Interviewer: The target is a DUF4404 domain-containing protein from Thalassospira: MSNLDELIRAAKASFIEIDAAYQSADINEKLVMAETRNKAADQLITLQAKRLIQNASVITDADIAEMKNLKDRIDDAAQIQTALLQFVGLLVKFVG

The starting antibody Fv, numbered sequentially along each chain, is: VH: QVQLQQSGAELVRPGTSVKISCKASGYNVTSHEFGWVKQRPGHGLEWIGDIIMRIGIVNYNEKFKGKATLTADTSSSTAYMQLSSLTSEDSAVYFCATDGLHPYYWGQGTTLTVSS VL: DIQMTQSSSSFSVSLGDRTTITCKASEDIFKLVAWFQQKPGNAPRLLISGASRLATGVPSRFSGSGSGKDYTLSITSLQTEDVATYYCQQFVFDEETFGGGTKLEIK

Backbone model:
Amino acid sequence: MSNLDELIRAAKASFIEIDAAYQSADINEKLVMAETRNKAADQLITLQAKRLIQNASVITDADIAEMKNLKDRIDDAAQIQTALLQFVGLLVKFVG
Amino acid sequence: QVQLQQSGAELVRPGTSVKISCKASGYNVTSHEFGWVKQRPGHGLEWIGDIIMRIGIVNYNEKFKGKATLTADTSSSTAYMQLSSLTSEDSAVYFCATDGLHPYYWGQGTTLTVSS
Amino acid sequence: DIQMTQSSSSFSVSLGDRTTITCKASEDIFKLVAWFQQKPGNAPRLLISGASRLATGVPSRFSGSGSGKDYTLSITSLQTEDVATYYCQQFVFDEETFGGGTKLEIK
């Protein structure tokens, strides 16, 4: 089991919770967050595609743990936006 | 919110091809994954494949390689599925769906009838 | 390929009862499973993602659980509108597979 596989699973688990919170937000909050949410979804799909091309990016246990923790603190729109930005910021070094 | 509108029902002859469309609205679809699902009467849901519109990567269920061709037009926010060499086994309802992980928004379905 | 098996093709249940629908994966899917409801003539509707996360707008009488290879969808206090076919779907990696479906009928 590679660190890439673990990061993909952690990212899917966290995105599920973040996106559920996003989908429950009111329309005005969604409009503000939509671009960042779509970037996160695109990064996740791209990260999964790297599994097929066997990218050699260095993924640490700390990266995996950070990804897992993103879903733990989502109570309002500001926390949703923060979680989305942290998700995007974490994956940028692996998939852009 | 996202809405998916599929093209209308098709009645076609065996051996021909058909192209089904799925237009997304109210959403930026260039960063999304569009999936396609087949459902025959009395059968379950069967994943055909998906396309990542922004980068054009297509992932097919092996069973549908050579049968289905997935394409997209980002300028019109529309995904397409072409089915070739049609037989009666291709008669089904076909759904498109979009999200980032698994289907969340679904089109209304397109009924295809292949009649000799 | 990861195979998803729903061992029961149909259940007959009484209104107000609790019922469970099961789905078994051929290998560990790490809770990366979704449940869908489909009524005749309609597109499927997402009920649950990530084994247990209820989708927006889905009644709280629906719940999901499981780990490893074994997952369940539970419906408490069954209502007439819950008569439908229920599918599980795994999304561990690029290849996604559905279970065969379980049709829920009223006695």
């Amino acid at each position: 089991m590679s660190n890439l596989d673990e990061l993909i699973r952690a990212a899917k688990a966290s995105f599920i919770e973040i996106d559920a919170a996003y989908q429950s937000a009111d329309i005005n909050e969604k409009l503000v967050m939509a671009e960042t949410r779509n970037k996160a979804a695109d990064q996740l799909i791209t990260l999964q595609a790297k599994r097929l091309i066997q990218n050699a990016s260095v993924i640490t246990d700390a990266d995996i743990a950070e990804m897992k923790n993103l879903k733990d603190r989502i109570d309002d729109a500001a926390q949703i936006q923060t979680a989305l930005l942290q998700f995007v910021g974490l994956l940028v070094k692996f998939v852009g | 919110q996202v809405q998916l509108q599929q093209s209308g029902a098709e009645l076609v002859r065996p051996g021909t091809s058909v192209k089904i469309s799925c237009k997304a609205s109210g959403y930026n679809v260039t960063s999304h994954e569009f999936g396609w699902v087949k459902q025959r009467p009395g059968h379950g849901l069967e994943w055909i494949g998906d396309i990542i519109m922004r980068i054009g990567i297509v992932n097919y269920n092996e069973k549908f390689k050579g049968k289905a061709t997935l394409t997209a037009d980002t300028s019109s926010s529309t995904a397409y599925m072409q089915l070739s060499s049609l037989t009666s086994e291709d008669s089904a309802v076909y759904f498109c769906a979009t999200d980032g992980l698994h289907p969340y928004y679904w089109g209304q379905g397109t009924t295809l009838t292949v009649s000799s | 390929d990861i195979q998803m098996t729903q061992s029961s093709s149909s259940f007959s249940v009484s209104l107000g009862d609790r019922t469970t629908i099961t789905c078994k994966a051929s290998e560990d899917i790490f809770k990366l499973v979704a449940w869908f409801q489909q009524k005749p003539g309609n597109a499927p509707r997402l009920l649950i993602s990530g084994a247990s996360r209820l989708a927006t707008g889905v009644p709280s009488r629906f719940s999901g659980s499981g780990s490893g290879k074994d997952y369940t969808l539970s419906i408490t206090s069954l209502q007439t509108e819950d008569v439908a076919t229920y599918y599980c779907q795994q999304f561990v990696f690029d290849e996604e597979t559905f279970g065969g479906g379980t049709k829920l009928e009223i006695k």

Designer: Every structure and outcome here is computed, not measured.

Interviewer: What does light-chain F30Q+G50M do?

Designer: It ranks far worse than the starting baseline. In CDR-L1, Q30 keeps the phenylalanine's contact with target R9. In CDR-L2, glycine barely reached target I16, whereas M50 presses against A13 and I16. The pose shifts and light-chain L32 loses target R9, so the added bulk may displace the antibody.

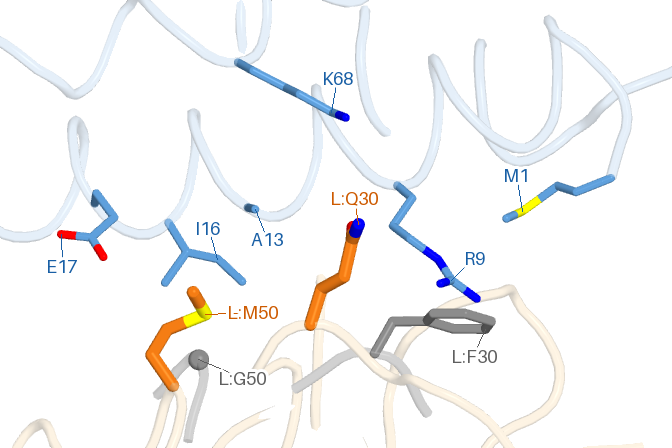
Light-chain F30Q+G50M near target R9, A13 and I16, with old side chains gray, new ones orange and target residues blue. In every panel, a dashed line is a polar contact in that particular model; some don't hold up in repeat predictions, and the text doesn't count them.

Interviewer: And heavy-chain S31G+Y105F?

Designer: The ranking is essentially unchanged, so the baseline stays. S31 in CDR-H1 only brushed target N38 and D42, and Y105 in CDR-H3 grazed Q23. Neither replacement makes steady contact, but there was apparently little to lose.

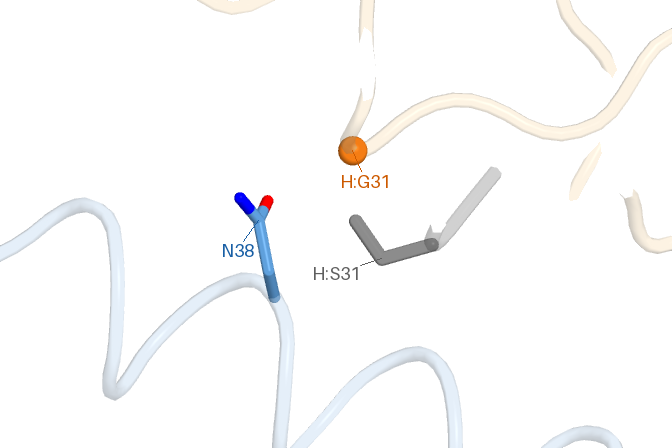
Heavy-chain S31G near target N38, with the old binder laid onto the new pose.

Interviewer: How does light-chain R53W+F93W fare?

Designer: It is expected to hurt. R53 in CDR-L2 formed a salt bridge with target E17 and lay against I16 and A20; uncharged tryptophan merely touches E17. In CDR-L3, W93 keeps target D5 but loses I8 and R51. Either mutation could be responsible.

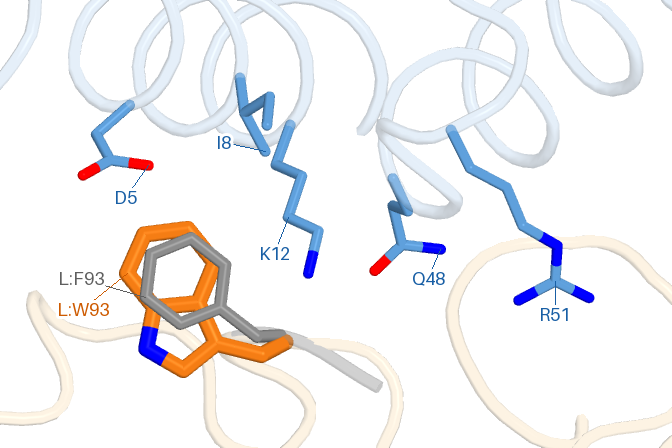
Light-chain F93W near target D5, I8 and R51.

Interviewer: What about heavy-chain G100S+L101N?

Designer: That ranks far worse. These CDR-H3 residues face a largely hydrophobic patch: G100 skimmed target I45, and L101 nestled against K12, F15, I16 and L44. The variant has no reliable pose to inspect, but polar side chains plausibly suit this patch poorly.

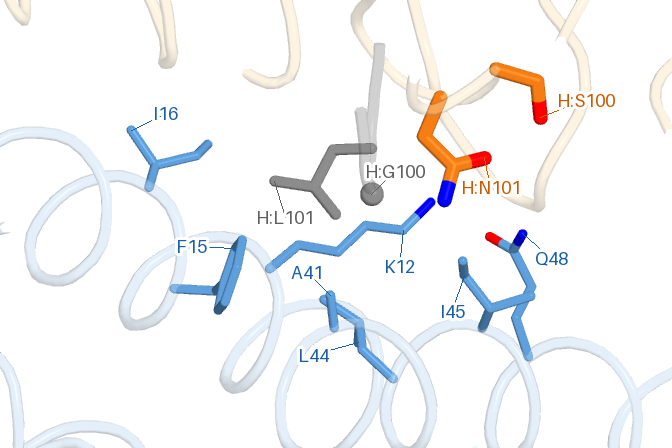
Heavy-chain G100S+L101N laid onto the earlier pose, near target F15, I16, L44 and I45.

Interviewer: And light-chain F30Q alone?

Designer: It is predicted to destabilize the complex. Glutamine still touches target R9 and adds a hydrogen bond, yet an aromatic face seems the better partner for that arginine. The loss is smaller than in the first round, suggesting that G50M carried its own cost.

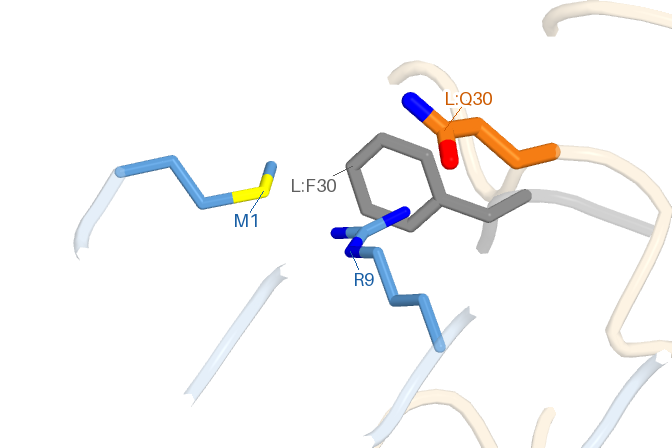
Light-chain F30Q beside target M1 and R9.

Interviewer: What happens with heavy-chain Y27F+L101V?

Designer: It ranks about level and is not kept. Without its hydroxyl, position 27 in CDR-H1 loses target N38. Valine gives up target F15 but retains K12, I16 and L44, so a smaller hydrophobic residue appears tolerable at 101.

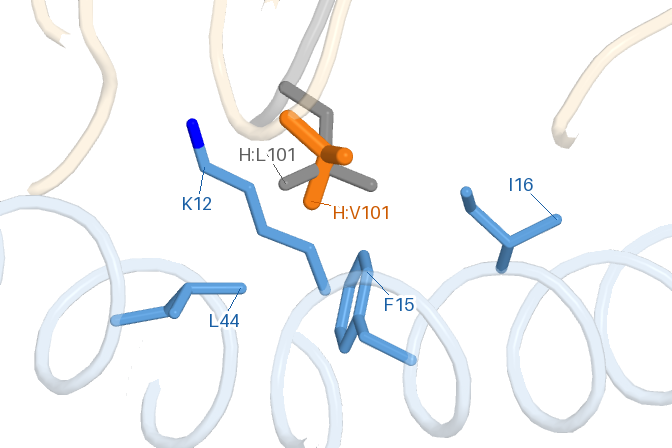
Heavy-chain L101V near target K12, F15, I16 and L44.

Interviewer: How about heavy-chain L101P+light-chain G50Y?

Designer: The pair is expected to hurt badly, and no dependable pose emerges. Proline may distort CDR-H3 where leucine met the hydrophobic patch, or tyrosine may crowd target I16. I can't separate those possibilities.

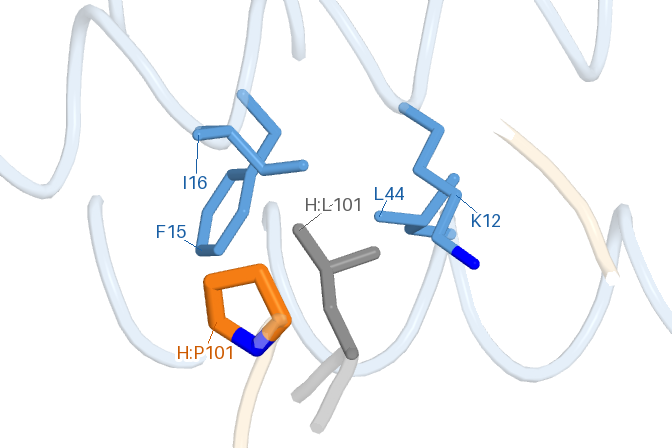
Heavy-chain L101P with target K12, F15, I16 and L44.

Interviewer: And heavy-chain E33V+light-chain D94N?

Designer: There is no appreciable change, and the baseline stands. In CDR-H1, valine rests on target I45, which glutamate hardly reached. In CDR-L3, position 94 trades target L52 for Q48. Meanwhile heavy-chain L101 loses target I16 and light-chain F93 loses I8, so gains and losses may cancel.

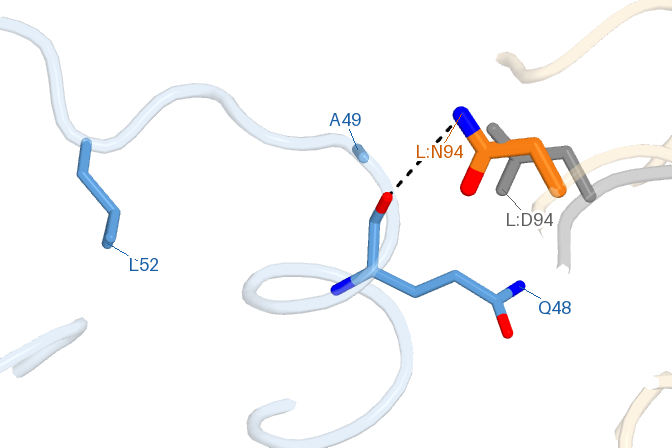
Light-chain D94N near target Q48, A49 and L52.

Interviewer: What does heavy-chain S31K+I52Y do?

Designer: It ranks better and becomes the baseline. K31 only grazes target N38, while Y52 in CDR-H2 meets target I45 as isoleucine did, now with a broad ring. The pose shifts, giving heavy-chain E33 a salt bridge with target R37, though also bringing it near the like-charged D42. Heavy-chain L101 loses target F15 and I16, and heavy-chain R54 loses its hydrogen bond to T46. The new seating may explain the gain, but neither mutation can be credited alone.

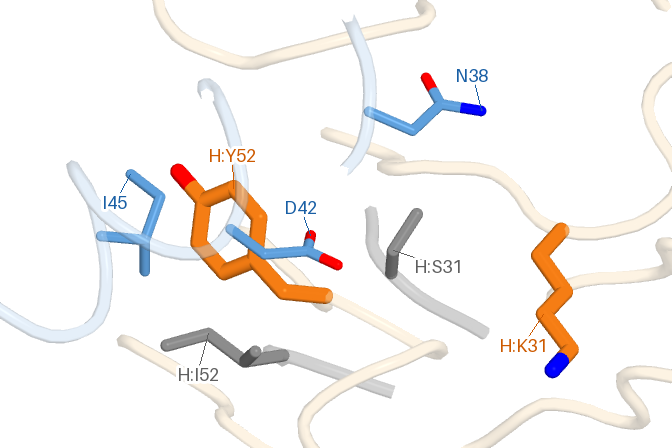
Heavy-chain S31K+I52Y near target N38, D42 and I45.

Interviewer: What about heavy-chain G100M?

Designer: This is predicted to stabilize the complex, and it is carried forward. Glycine had no steady contact in the shifted pose, whereas methionine reaches target F15, A41, L44 and I45. Its long, flexible, nonpolar side chain probably fills a vacant space between these helical residues.

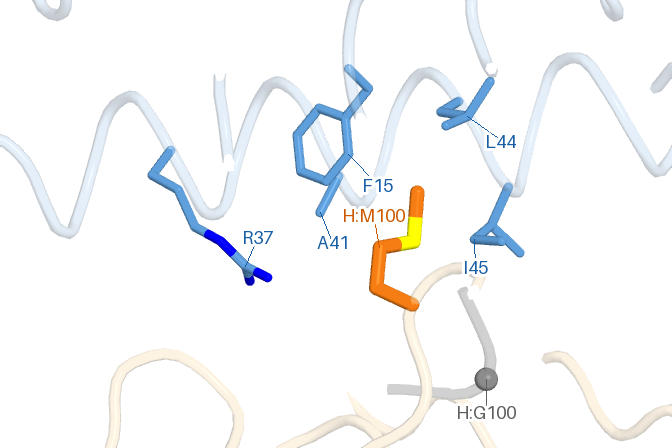
Heavy-chain G100M among target F15, A41, L44 and I45.

Interviewer: And heavy-chain Y27F+light-chain L32H?

Designer: Against the new baseline, it ranks far worse. F27 loses the tyrosine's contact with target I27. In CDR-L1, leucine lay against target R9, K12 and A13; histidine instead sits by I16 and A20 and hydrogen-bonds to D19. Heavy-chain R54 also loses its packing on target N38 and D42. Y27F seemed tolerated earlier, which casts suspicion on the polar histidine, though that was a different pose.

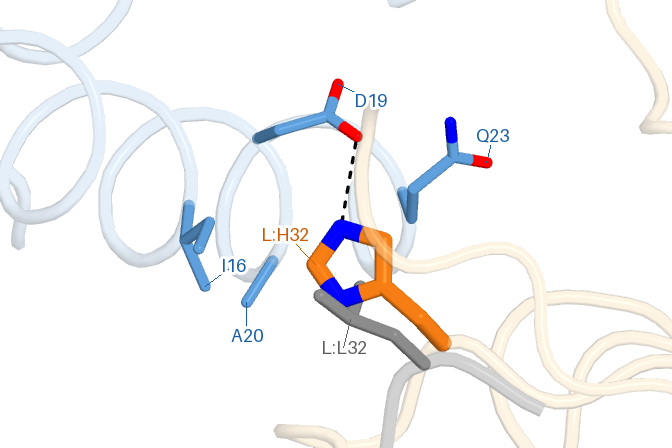
Light-chain L32H near target I16, D19 and A20, with the old binder laid onto the new pose.

Interviewer: How does heavy-chain R54S+H102L fare?

Designer: It is expected to hurt. In CDR-H2, serine replaces a salt bridge to target D42 with a hydrogen bond, and heavy-chain E33 loses its bridge to target R37. L102 in CDR-H3 touches target D19 and A20, where histidine only brushed I16. The lost charge pairs may outweigh that added contact.

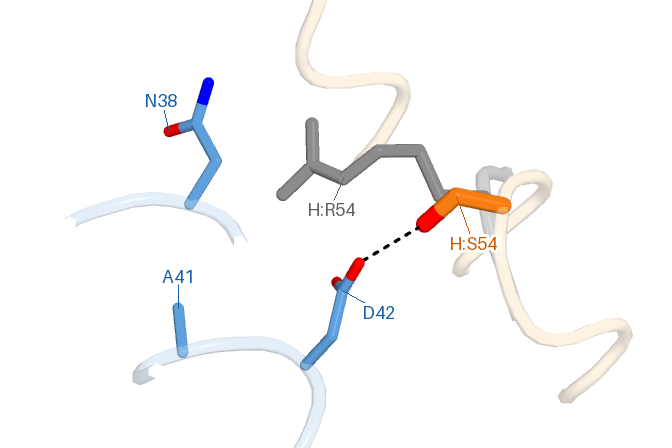
Heavy-chain R54S near target N38, A41 and D42.

Interviewer: What happens with heavy-chain T30D+Y104H?

Designer: It ranks better, so both mutations join the baseline. Position 30 in CDR-H1 makes no steady target contact before or after, and 104 in CDR-H3 gives up target Q23. The contacts don't explain this gain.

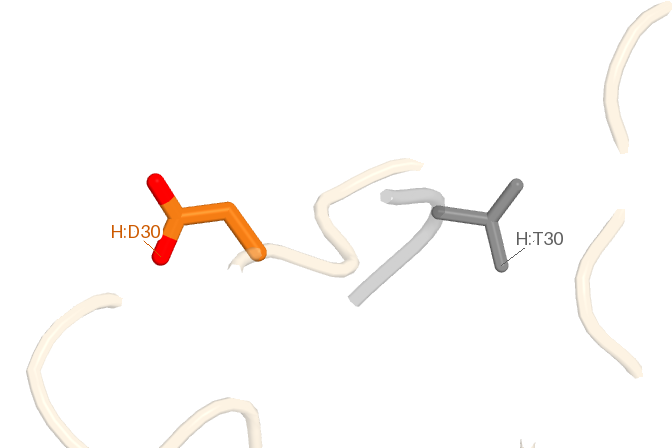
Heavy-chain T30D, with the old binder laid onto the new pose and no target residue close enough to draw.

Interviewer: And light-chain R53D?

Designer: It is predicted to destabilize the complex greatly. Aspartate still touches target A20, but puts a negative charge beside E17, where arginine formed a salt bridge. Attraction presumably turns into repulsion.

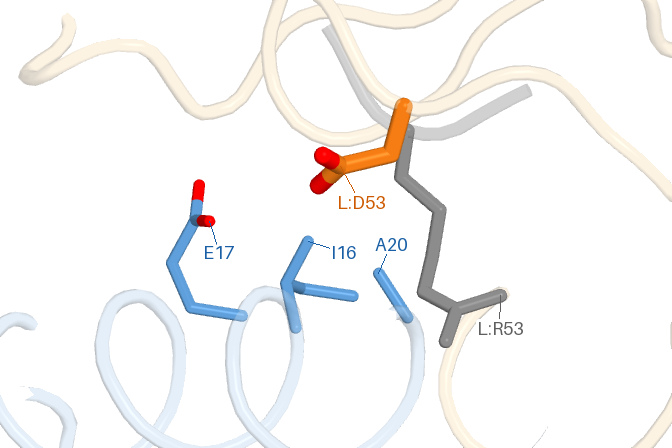
Light-chain R53D near target I16, E17 and A20, with the old binder laid onto the new pose.

Interviewer: What about light-chain R53M?

Designer: That ranks worse, though less severely than aspartate. Methionine lies along target I16, E17 and A20 but cannot form the salt bridge. The order of positive, neutral and negative suggests that charge matters here beyond shape.

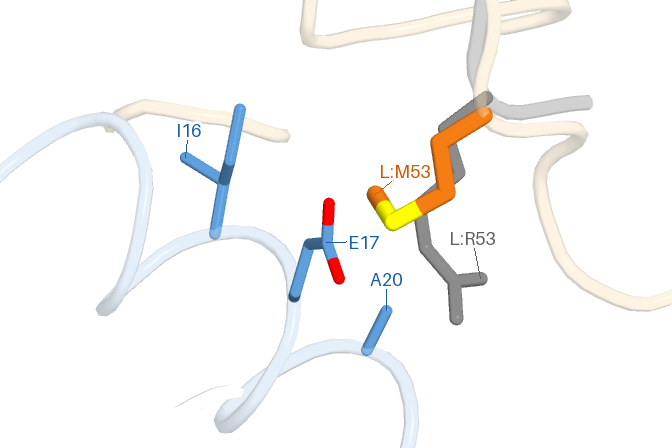
Light-chain R53M beside target I16, E17 and A20.

Interviewer: And heavy-chain M100V?

Designer: The mutation is expected to hurt. Valine retains target F15, A41 and I45 but loses L44. Being short and branched, it probably fills the space less completely than methionine.

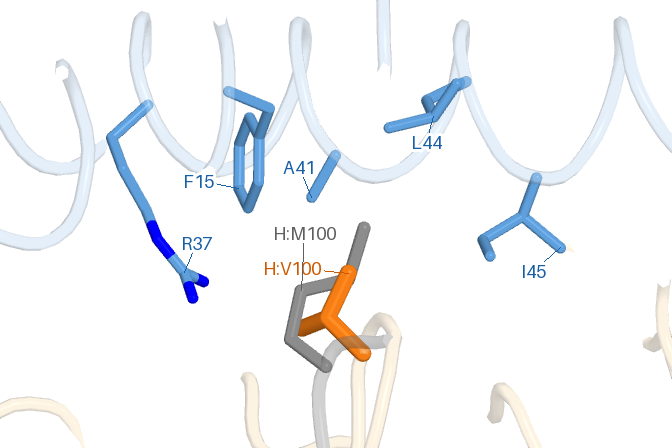
Heavy-chain M100V among target F15, A41, L44 and I45.

Interviewer: Which design comes out best overall?

Designer: The one carrying heavy-chain T30D+S31K+I52Y+G100M+Y104H, with the light chain unchanged. It ranks far better than the start, and its interface is predicted with confidence: VH: QVQLQQSGAELVRPGTSVKISCKASGYNVDKHEFGWVKQRPGHGLEWIGDIYMRIGIVNYNEKFKGKATLTADTSSSTAYMQLSSLTSEDSAVYFCATDMLHPHYWGQGTTLTVSS VL: DIQMTQSSSSFSVSLGDRTTITCKASEDIFKLVAWFQQKPGNAPRLLISGASRLATGVPSRFSGSGSGKDYTLSITSLQTEDVATYYCQQFVFDEETFGGGTKLEIK

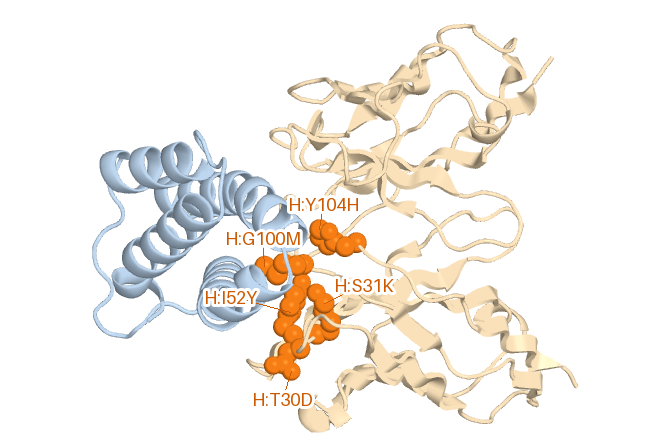
The final complex, with the target pale blue, the binder pale orange and side chains that differ from the start as orange spheres.

Interviewer: What does this target want from a binder?

Designer: The predictions favor nonpolar side chains on the helical patch formed by target F15, I16, A41, L44 and I45. A long one suits heavy-chain 100, with leucine or perhaps valine at 101. Heavy-chain Y52, I55 and I57 further cover target I45.

Around that patch, they favor complementary charges: light-chain R53 with target E17 most clearly, and probably heavy-chain R54 with target D42 and heavy-chain E33 with target R37. Light-chain 30 prefers phenylalanine to glutamine against target R9. Light-chain L32 rests on target R9 and K12, while light-chain 91 to 93 hold K12 through backbone hydrogen bonds.

They argue against removing or reversing the charge at light-chain 53, or shortening heavy-chain M100. More tentatively, since these mutations came in pairs, they discourage bulk at light-chain 50, histidine at light-chain 32, polar residues at heavy-chain 100 and 101, and proline at 101.